# Chemistry of a binder site on the resolvase RecU

## The site and the starting design

The target is the Holliday junction resolvase RecU from an unclassified member of the Caudoviricetes, a family member of enzymes that cut four-way DNA junctions. The site poses a mixed problem. Its middle is a greasy ridge, Ile124 and Val125, with Tyr121 beside it and Ile127, Pro153 and Tyr154 further along. Acidic residues surround that ridge: Asp120, Asp123, Glu128 and Asp148. A binder has to cover the apolar surface while giving the acids suitable partners, and one basic target residue, Lys97, lies close enough to complicate any positive charge.

Target sequence: MYTGKKFEEDFRKCAEANNLNIIRLQDGMGGYAGVNNICDFILYVKPHQLLLELKAHKGKSLPLNCITENQYKGLLEKSKFDGVIAGILINFYEYDKVYFVPIQQVATLKQSAYKSINIDYCDIVGIEIVANKKRTRYVYNISTFICDLECSPYVK

The starting design is a 69-residue minibinder made of helices. Helix 1 lays Phe8, Ala11 and Leu12 along the target's Pro153, Tyr154 and Val125, then brings Lys19, Arg22 and Arg23 to the acidic residues. Helix 2 supplies Tyr41, Leu42, Ile45, Phe46 and Tyr49, mostly around the target's Asp120, Ile124 and Tyr121. A short loop at Asn50 leads into helix 3, where Pro51 and Pro52 meet the target's Ser112 and Thr108.

Starting design: QREEEYEFYKALFRQALRKIRRRARARGDSSDESFRKELEYLAEIFFKYNPPFRRFFSSPEDVLFLLLQ

Computed backbone of the complex, before any changes:
């Protein structure tokens, strides 16, 4: 069964294999320290700091409540700083589709009556990360993702 | 302010359009009919799932009309 931990590991390995500056944010001492990280990874690609929360999902619609209030508010607040790009990376693993959805678009959904992030919505407003499945794990084209993101309306 | 927000959503829709075009070319499908069908679908989905977008457009057809100019 594909899991969020597998998604995180696959993504981290691909970033490291491409010599990218990626830092995994760990919960303190298994969560006992009360440290509530706002996301899973910091990925630096000059001049941008990417704050990435990863979600692996079975189905076509990720429930918005899978994103905690701490994650949502933290990512939204940090996204206001110049050079910071914050959002949710969603692996719809039954369809082998992976999208980055900027937190501003999550905010748009939360401010309306929607209760989930649909895969078709991600395809329209998000940035796809090309993923190739090798047996039960993914290899990601992070370089193309970064180029697409930097040319998107979210950066310019 | 509102004009800038409008231009942002137009740019976002056009980004999605470029993505759809790129996929069609990768499949070897360059027909105008196929492109127009994908554009109509895109307008419907964007309109359905983006409530702030509806502040600037009254229907998916309005989105399609504006962007084909």
């Amino acid at each position: 069964m594909y899991t969020g931990k597998k998604f995180e590991e696959d993504f981290r390995k691909c970033a490291e294999a491409n010599n990218l500056n990626i830092i995994r944010l760990q919960d303190g001492m298994g969560g006992y320290a009360g440290v509530n990280n706002i996301c899973d990874f910091i990925l630096y690609v000059k001049p941008h700091q990417l704050l990435l929360e990863l979600k692996a999902h079975k189905g076509k619609s990720l429930p918005l409540n899978c994103i905690t209030e701490n994650q949502y508010k933290g990512l939204l607040e940090k996204s206001k700083f110049d050079g910071v790009i914050a959002g949710i990376l969603i692996n719809f693993y039954e369809y082998d589709k992976v999208y980055f959805v900027p937190i501003q678009q999550v905010a748009t959904l939360k401010q309306s009556a929607y209760k989930s992030i649909n895969i078709d919505y991600c395809d329209i407003v998000g940035i796809e990360i090309v993923a190739n499945k090798k047996r039960t794990r993914y290899v990601y084209n992070i370089s193309t993702f970064i180029c697409d993101l930097e040319c998107s309306p979210y950066v310019k | 302010q509102r004009e800038e927000e409008y231009e942002f959503y137009k740019a976002l829709f056009r980004q999605a359009l470029r993505k759809i075009r790129r996929r069609a070319r990768a499949r070897g499908d360059s027909s105008d009919e196929s492109f127009r069908k994908e554009l109509e679908y895109l307008a419907e989905i964007f309109f359905k799932y983006n409530p702030p977008f509806r502040r600037f457009f009254s229907s998916p057809e309005d989105v399609l009309f504006l962007l084909l100019q």

Structures and binding effects alike are computed here, not measured, and any of them may be mistaken.

## Helix 1 along the acids and the proline edge

The first variant is K19R. In the starting design, the side chain of Lys19 hydrogen-bonds to the target's backbone at Asp123 and Gly126. Predicted affinity is essentially unchanged, and the starting design remains the working design. Arg19 keeps both hydrogen bonds and adds a salt bridge with the target's Asp123. The likely reason for the small effect is that the swap preserves the positive charge that this acidic stretch already meets.

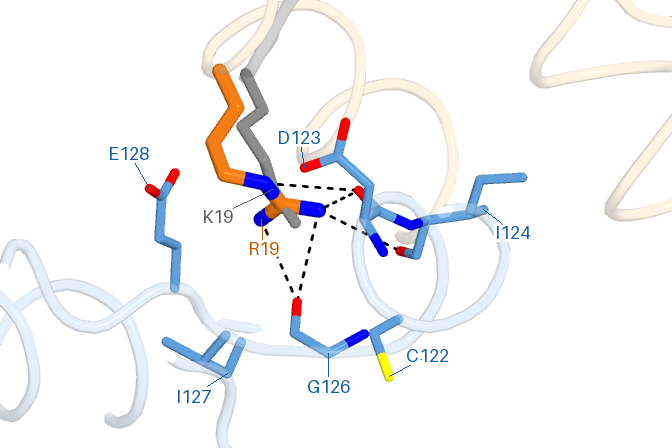
Close-up of K19R with the old side chain in gray, the new one in orange and the target's residues, including Asp123, Gly126 and Glu128, in blue. Throughout, dashed lines are the polar contacts of just the one model drawn; some don't hold up in repeat predictions, and the text doesn't count them.

The next variant joins three swaps, R23M/L42F/N50A. Arg23 forms salt bridges with the target's Asp123 and Glu128, Leu42 rests against Ile124, and Asn50 only grazes Gln105, Thr108 and Val125. The triple variant is a poorer predicted binder, so the working design stays as it is. None of the three new side chains is placed reliably enough in the model to read its contacts. Methionine cannot form arginine's salt bridges, which may contribute, but the combination does not show which swap matters.

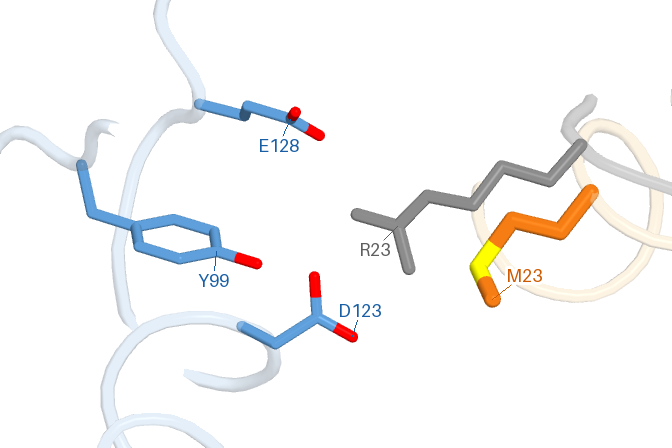
Close-up of R23M with the target's Tyr99, Asp123 and Glu128.

F8S changes a single residue near the start of helix 1, where Phe8 covers the target's Pro153 and Tyr154. This variant ranks lower in the predictions and is not carried forward. The model gives Ser8 no dependable position. A small polar side chain probably cannot replace the broad aromatic surface that phenylalanine offers to a proline and a tyrosine.

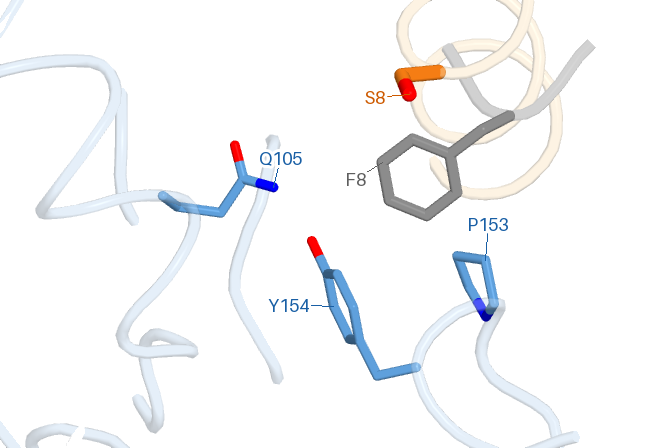
Close-up of F8S with the target's Gln105, Pro153 and Tyr154.

## The apolar ridge, from helix 1 to the loop

Q15M/I45T/N50L alters three places around the ridge. Gln15, on helix 1, lightly skims a stretch of the target from Ile124 to Ile127 as well as Ser152 and Pro153. Ile45, on helix 2, sits against Asp120 and Ile124, while Asn50 in the loop makes only glancing contact. The triple variant is predicted to strengthen binding by a large margin, and it becomes the working design. Met15 now lies against the target's Val125, Ile127, Ser152 and Pro153, and Leu50 against Tyr121, Ile124 and Val125. Thr45 keeps the contacts of Ile45. Some contacts disappear: Leu42 with Ile124, Pro51 with Ser112 and Pro52 with Thr108. Apolar side chains at 15 and 50 plausibly suit the greasy ridge better than amides do, though the gain belongs to the trio and cannot be divided.

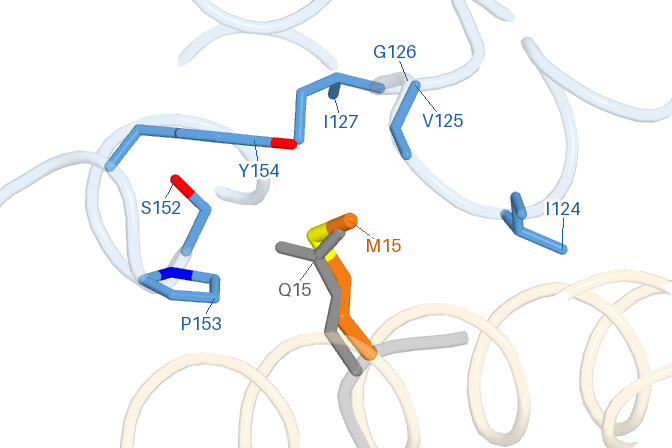
Close-up of Q15M with the target's Ile124, Val125, Ile127, Ser152, Pro153 and Tyr154 among the residues drawn.

I20T/R23K/F46L is built on that new working design. Ile20 has no steady contact with the target. Arg23 bridges the target's Asp123 and Glu128 although it sits near the like-charged Lys97, and Phe46 covers Ile124. Predicted affinity decreases sharply, and the working design is kept. Lys23 retains the bridge to Asp123 but not the one to Glu128, and Leu46 still touches Ile124. Elsewhere, Arg22 loses its salt bridge with Asp148. Weaker pairing with the acids may be part of the cause, but the three swaps cannot be separated.

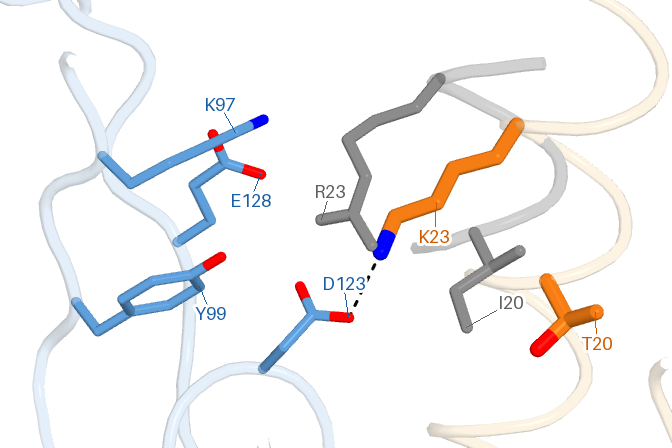
Close-up of R23K and I20T with the target's Lys97, Tyr99, Asp123 and Glu128.

L50H then tests the loop position alone. Leu50 touches the target's Tyr121, Ile124 and Val125. With histidine there, the variant is a poorer predicted binder, and Leu50 stays. His50 shifts to Thr108 and Tyr121, giving up both residues of the ridge. The more polar ring is probably less at home against Ile124 and Val125 than leucine is.

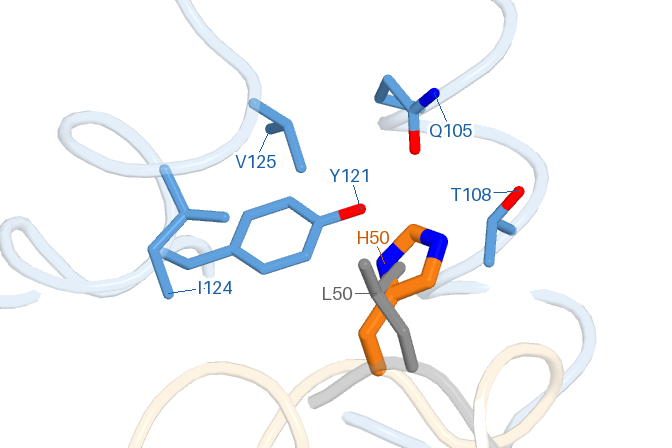
Close-up of L50H with the target's Gln105, Thr108, Tyr121, Ile124 and Val125.

F8Y/R22I/Y49W spans both main helices. Phe8 covers the target's Pro153 and Tyr154, Arg22 forms a salt bridge with Asp148, and Tyr49 sits among Tyr114, Asn118 and Tyr121. Binding is predicted to weaken greatly, so the working design does not change. Tyr8 keeps Tyr154 and gains a hydrogen bond to Gln105, but it no longer rests on Pro153. Trp49 holds the same three neighbors as Tyr49, whereas Ile22 has no steady partner. Isoleucine has no charge to offer Asp148, a likely cost, yet the shares of the three swaps remain unknown.

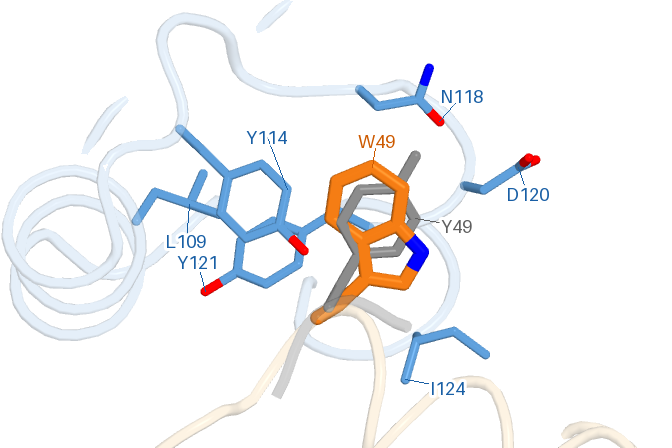
Close-up of Y49W with the target's Leu109, Tyr114, Asn118, Asp120, Tyr121 and Ile124.

## The middle of helix 1 and the loop after helix 2

A11P falls within helix 1, where the small Ala11 sits against the target's Pro153. This single swap makes a far poorer predicted binder, and alanine is retained. Pro11 still meets Pro153, but Phe8 loses both Pro153 and Tyr154, and Leu12 loses Val125. Proline tends to disrupt a helix when placed inside one, which could explain why its neighbors lose their contacts while position 11 keeps its own.

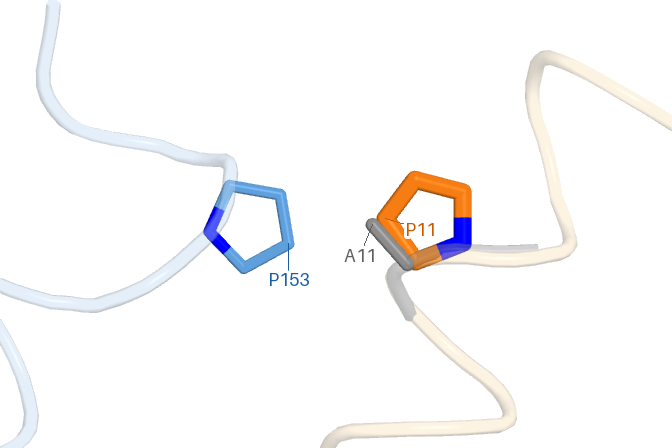
Close-up of A11P with the target's Pro153.

K19R returns, now in the working design that carries Met15, Thr45 and Leu50. Lys19 again uses its side chain to hydrogen-bond to the target's backbone at Asp123 and Gly126. The outcome is again close to a tie, with no meaningful change in predicted affinity, and lysine stays. Arg19 keeps the backbone hydrogen bond at Asp123 but not the one at Gly126. It adds a salt bridge with Asp123 and contact with Glu128. As before, the retained positive charge is the simplest explanation for two side chains that rank alike.

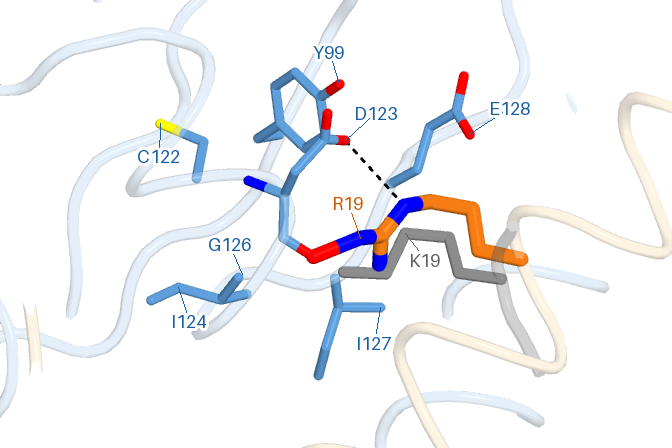
Close-up of K19R in the later design, with the target's Tyr99, Asp123, Gly126 and Glu128 among the residues drawn.

L50I exchanges one apolar side chain for another of the same size. Leu50 reaches the target's Tyr121, Ile124 and Val125. The isoleucine variant ranks lower, and the working design keeps leucine. Ile50 holds on to Tyr121 alone. Because greasiness and size barely change, the likely difference is shape: isoleucine branches closer to the backbone and seems to cover the ridge less well.

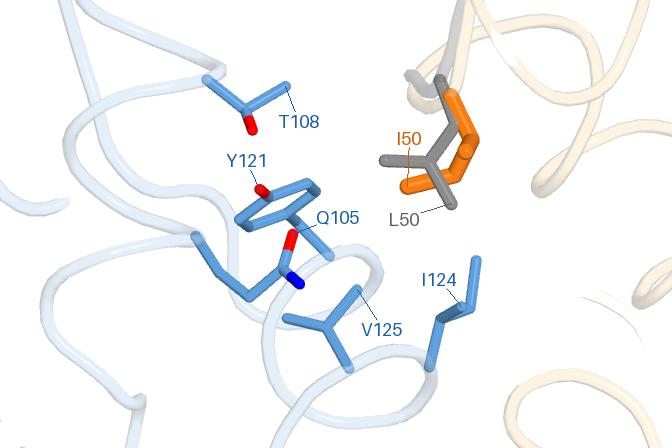
Close-up of L50I with the target's Gln105, Thr108, Tyr121, Ile124 and Val125.

## The end of helix 2 and the start of helix 3

F47H changes a helix 2 residue that has no steady contact with the target. The variant is a better predicted binder and becomes the working design. His47 also makes no steady contact. Elsewhere, Arg23 gains a hydrogen bond to the target's Tyr99, while Tyr49 loses Asn118. These small shifts do not clearly explain the gain. One possibility is that the more polar histidine suits a position that does not press on the target.

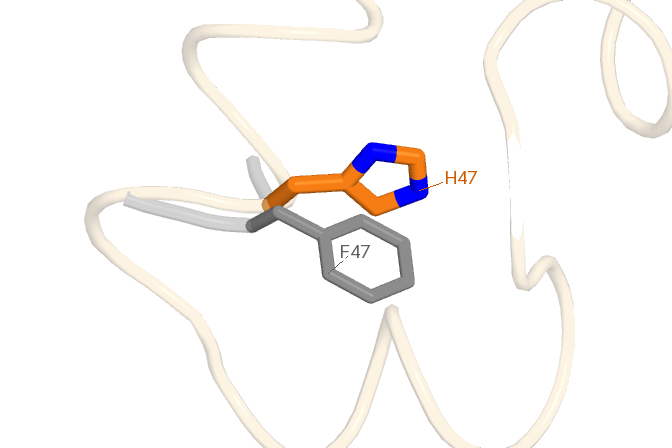
Close-up of F47H, with no target residue close enough to be drawn.

F46K moves one residue back along helix 2, to the phenylalanine that covers the target's Ile124. Binding is predicted to weaken by a wide margin, and Phe46 is kept. Lys46 still touches Ile124, so the contact itself survives. Its quality probably does not, since a charged side chain is a poor match for an apolar one.

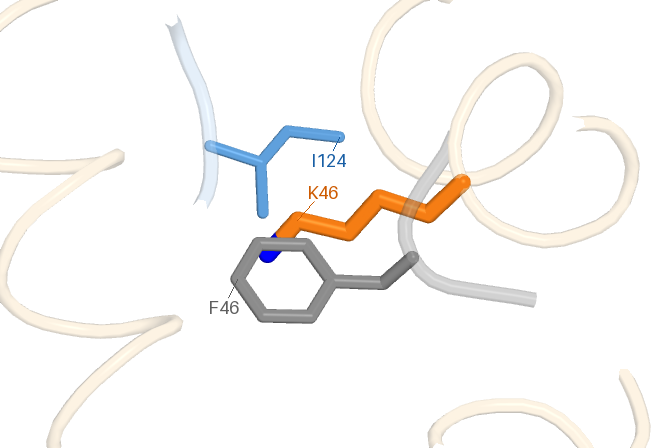
Close-up of F46K with the target's Ile124.

P52I is set at the start of helix 3. Pro52 has no steady contact with the target in the working design. Predicted affinity increases, and Ile52 is carried forward. The new side chain also lacks a steady target contact, but nearby Pro51 now meets Thr108 and Arg54 hydrogen-bonds to Ser112. Met15 loses Val125. The gains next door may help, though why isoleucine would bring them about is not clear from the contacts.

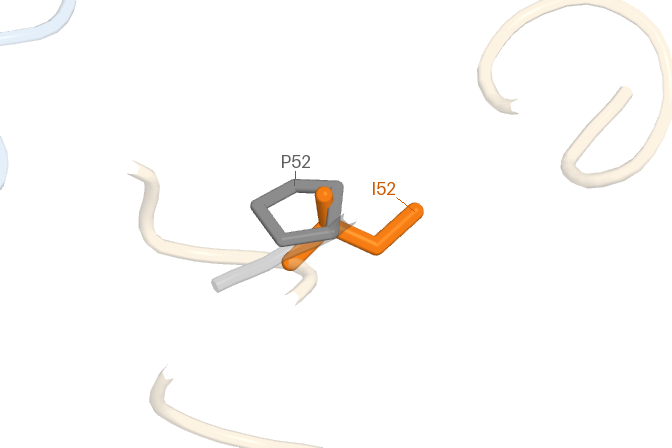
Close-up of P52I, with no target residue close enough to be drawn.

## Helix 2 beside Ile124 and the aspartates

S30T/L42A/L64A combines one swap near the interface with two away from it. Leu42 lightly brushes the target's Ile124, while Ser30 and Leu64 have no steady target contact. The variant is a far poorer predicted binder and is set aside. Ala42 brushes Ile124 much as leucine did, and the other two new residues still touch nothing steadily. Tyr41 loses its hydrogen bond to Asp123, and Arg23 loses the one to Tyr99. Alanine offers less apolar surface than leucine, but this combination cannot show whether position 42 or position 64 is responsible.

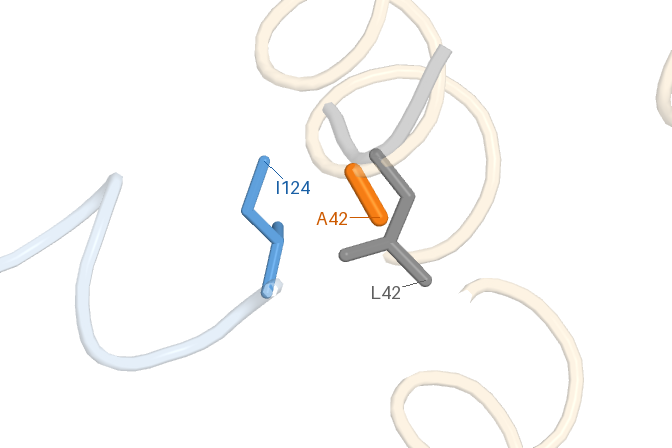
Close-up of L42A, from the variant with S30T and L64A, with the target's Ile124.

K37R is a single swap on helix 2, at a lysine with no steady target contact. It ranks lower than the working design, which keeps Lys37. Arg37 has no steady contact either, though Arg54 loses its hydrogen bond to the target's Ser112. Since the charge is unchanged, the contacts give little reason for the drop.

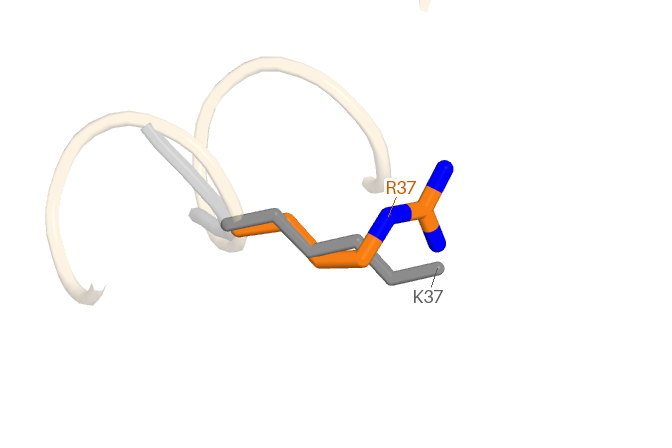
Close-up of K37R, with no target residue close enough to be drawn.

K37R/L42A/R55E brings back two earlier swaps and adds a charge reversal on helix 3. Leu42 grazes the target's Ile124, and neither Lys37 nor Arg55 has a steady partner there. Predicted affinity falls steeply, so nothing is carried forward. The light touch of Ala42 on Ile124 remains, but Lys19 loses Glu128, and the hydrogen bonds from Arg23 to Tyr99 and from Tyr41 to Asp123 are gone. Swapping a positive for a negative residue near an acidic site could hurt, yet the effect of Glu55 cannot be isolated here.

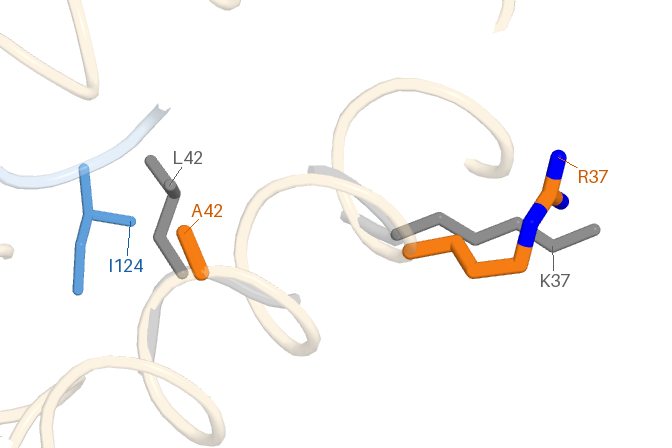
Close-up of L42A and K37R with the target's Ile124.

L42A on its own removes that ambiguity. Leu42 has the same slight contact with the target's Ile124 as before. The single swap is still predicted to weaken binding greatly, and leucine stays. Ala42 touches Ile124 no more firmly, Ala16 gains contact with it, and the same three contacts of Lys19, Arg23 and Tyr41 are lost. The loss of apolar bulk is a plausible cause, although so light a contact does not account for the size of the drop.

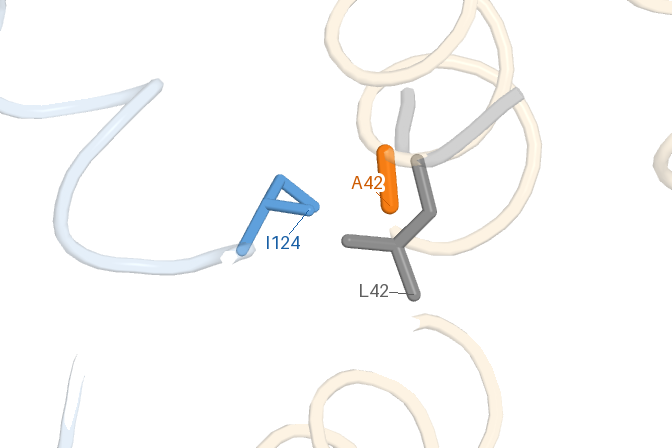
Close-up of L42A as a single swap, with the target's Ile124.

Y41F removes only a hydroxyl group. Tyr41 hydrogen-bonds to the target's Asp120 and Asp123 and lies against both. The variant is a much poorer predicted binder, and tyrosine is kept. Phe41 still lies against Asp120, but both hydrogen bonds and the contact with Asp123 are gone. Phenylalanine's side chain cannot hydrogen-bond, which probably leaves the two acids poorly satisfied.

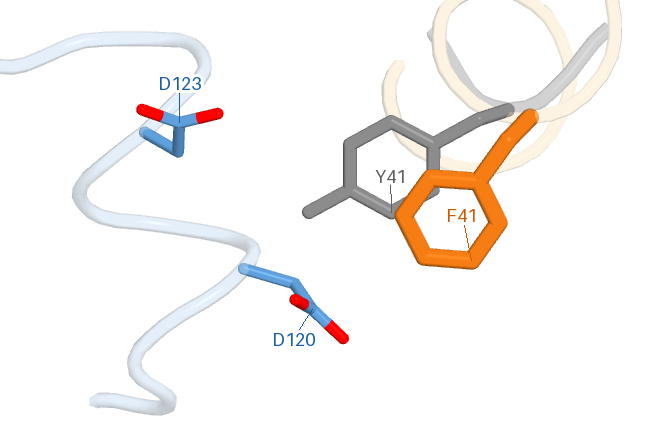
Close-up of Y41F with the target's Asp120 and Asp123.

Y41F/F46A/F65A repeats that swap alongside two others. Tyr41 serves the target's Asp120 and Asp123, Phe46 covers Ile124, and Phe65 has no steady target contact. The triple variant ranks far lower, and the working design stands. Phe41 again keeps only Asp120, and Ala46 merely skims Ile124. Y41F alone already carries a large predicted penalty, and the small alanine may add to it, but the parts played by positions 46 and 65 stay unresolved.

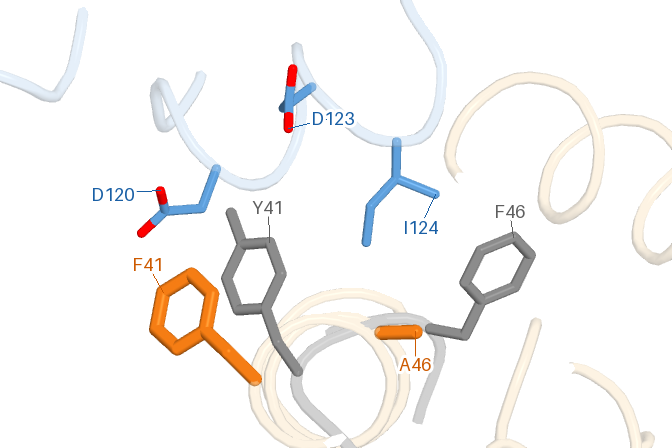
Close-up of Y41F and F46A with the target's Asp120, Asp123 and Ile124.

The best design overall is therefore the one carrying Q15M, I45T, N50L, F47H and P52I, and it is a far better predicted binder than the starting design.

Final design: QREEEYEFYKALFRMALRKIRRRARARGDSSDESFRKELEYLAETFHKYLPIFRRFFSSPEDVLFLLLQ

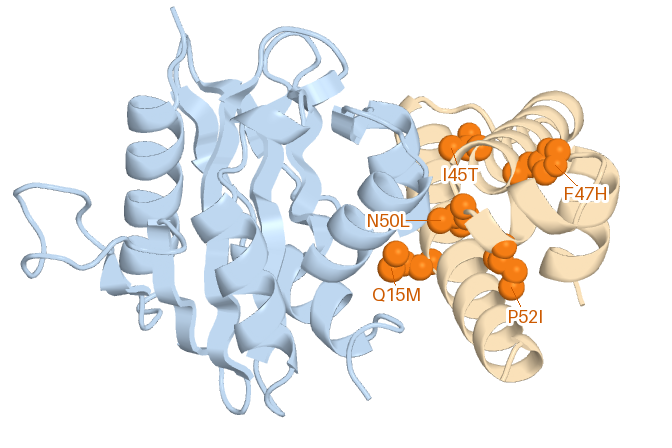
The whole final complex, with the target in pale blue, the binder in pale orange and the side chains that differ from the start as orange spheres.

## What this target wants from a binder

The predictions favor a binder that covers the target's apolar ridge and answers the acids around it. On helix 1, position 8 calls for a broad aromatic: serine is predicted to be worse, and tyrosine appears only within a losing combination. Position 11 suits a small residue that keeps the helix intact, not proline. Methionine at 15 belongs to a strongly favored trio, so its own share is uncertain.

Toward the acids, position 19 wants a positive charge, and lysine and arginine serve about equally. Arginines at 22 and 23 pair with the target's Asp148, Asp123 and Glu128. Their replacements all rank lower, but always in company, so that lesson is tentative. Tyrosine at 41 is better supported, because losing its hydroxyl alone costs a great deal in the predictions.

Around the target's Ile124, the predictions favor leucine at 42 over alanine and phenylalanine at 46 over lysine. At 50 they favor leucine over histidine or isoleucine, so both greasiness and shape seem to count. Threonine at 45 is acceptable within the favored trio, though untested alone.

Positions without steady target contact matter too. Histidine at 47 and isoleucine at 52 are predicted to help, and arginine at 37 to hurt, for reasons the contacts leave largely open. The main things to avoid are a charge against Ile124, a proline inside helix 1, and an unanswered aspartate beside helix 2.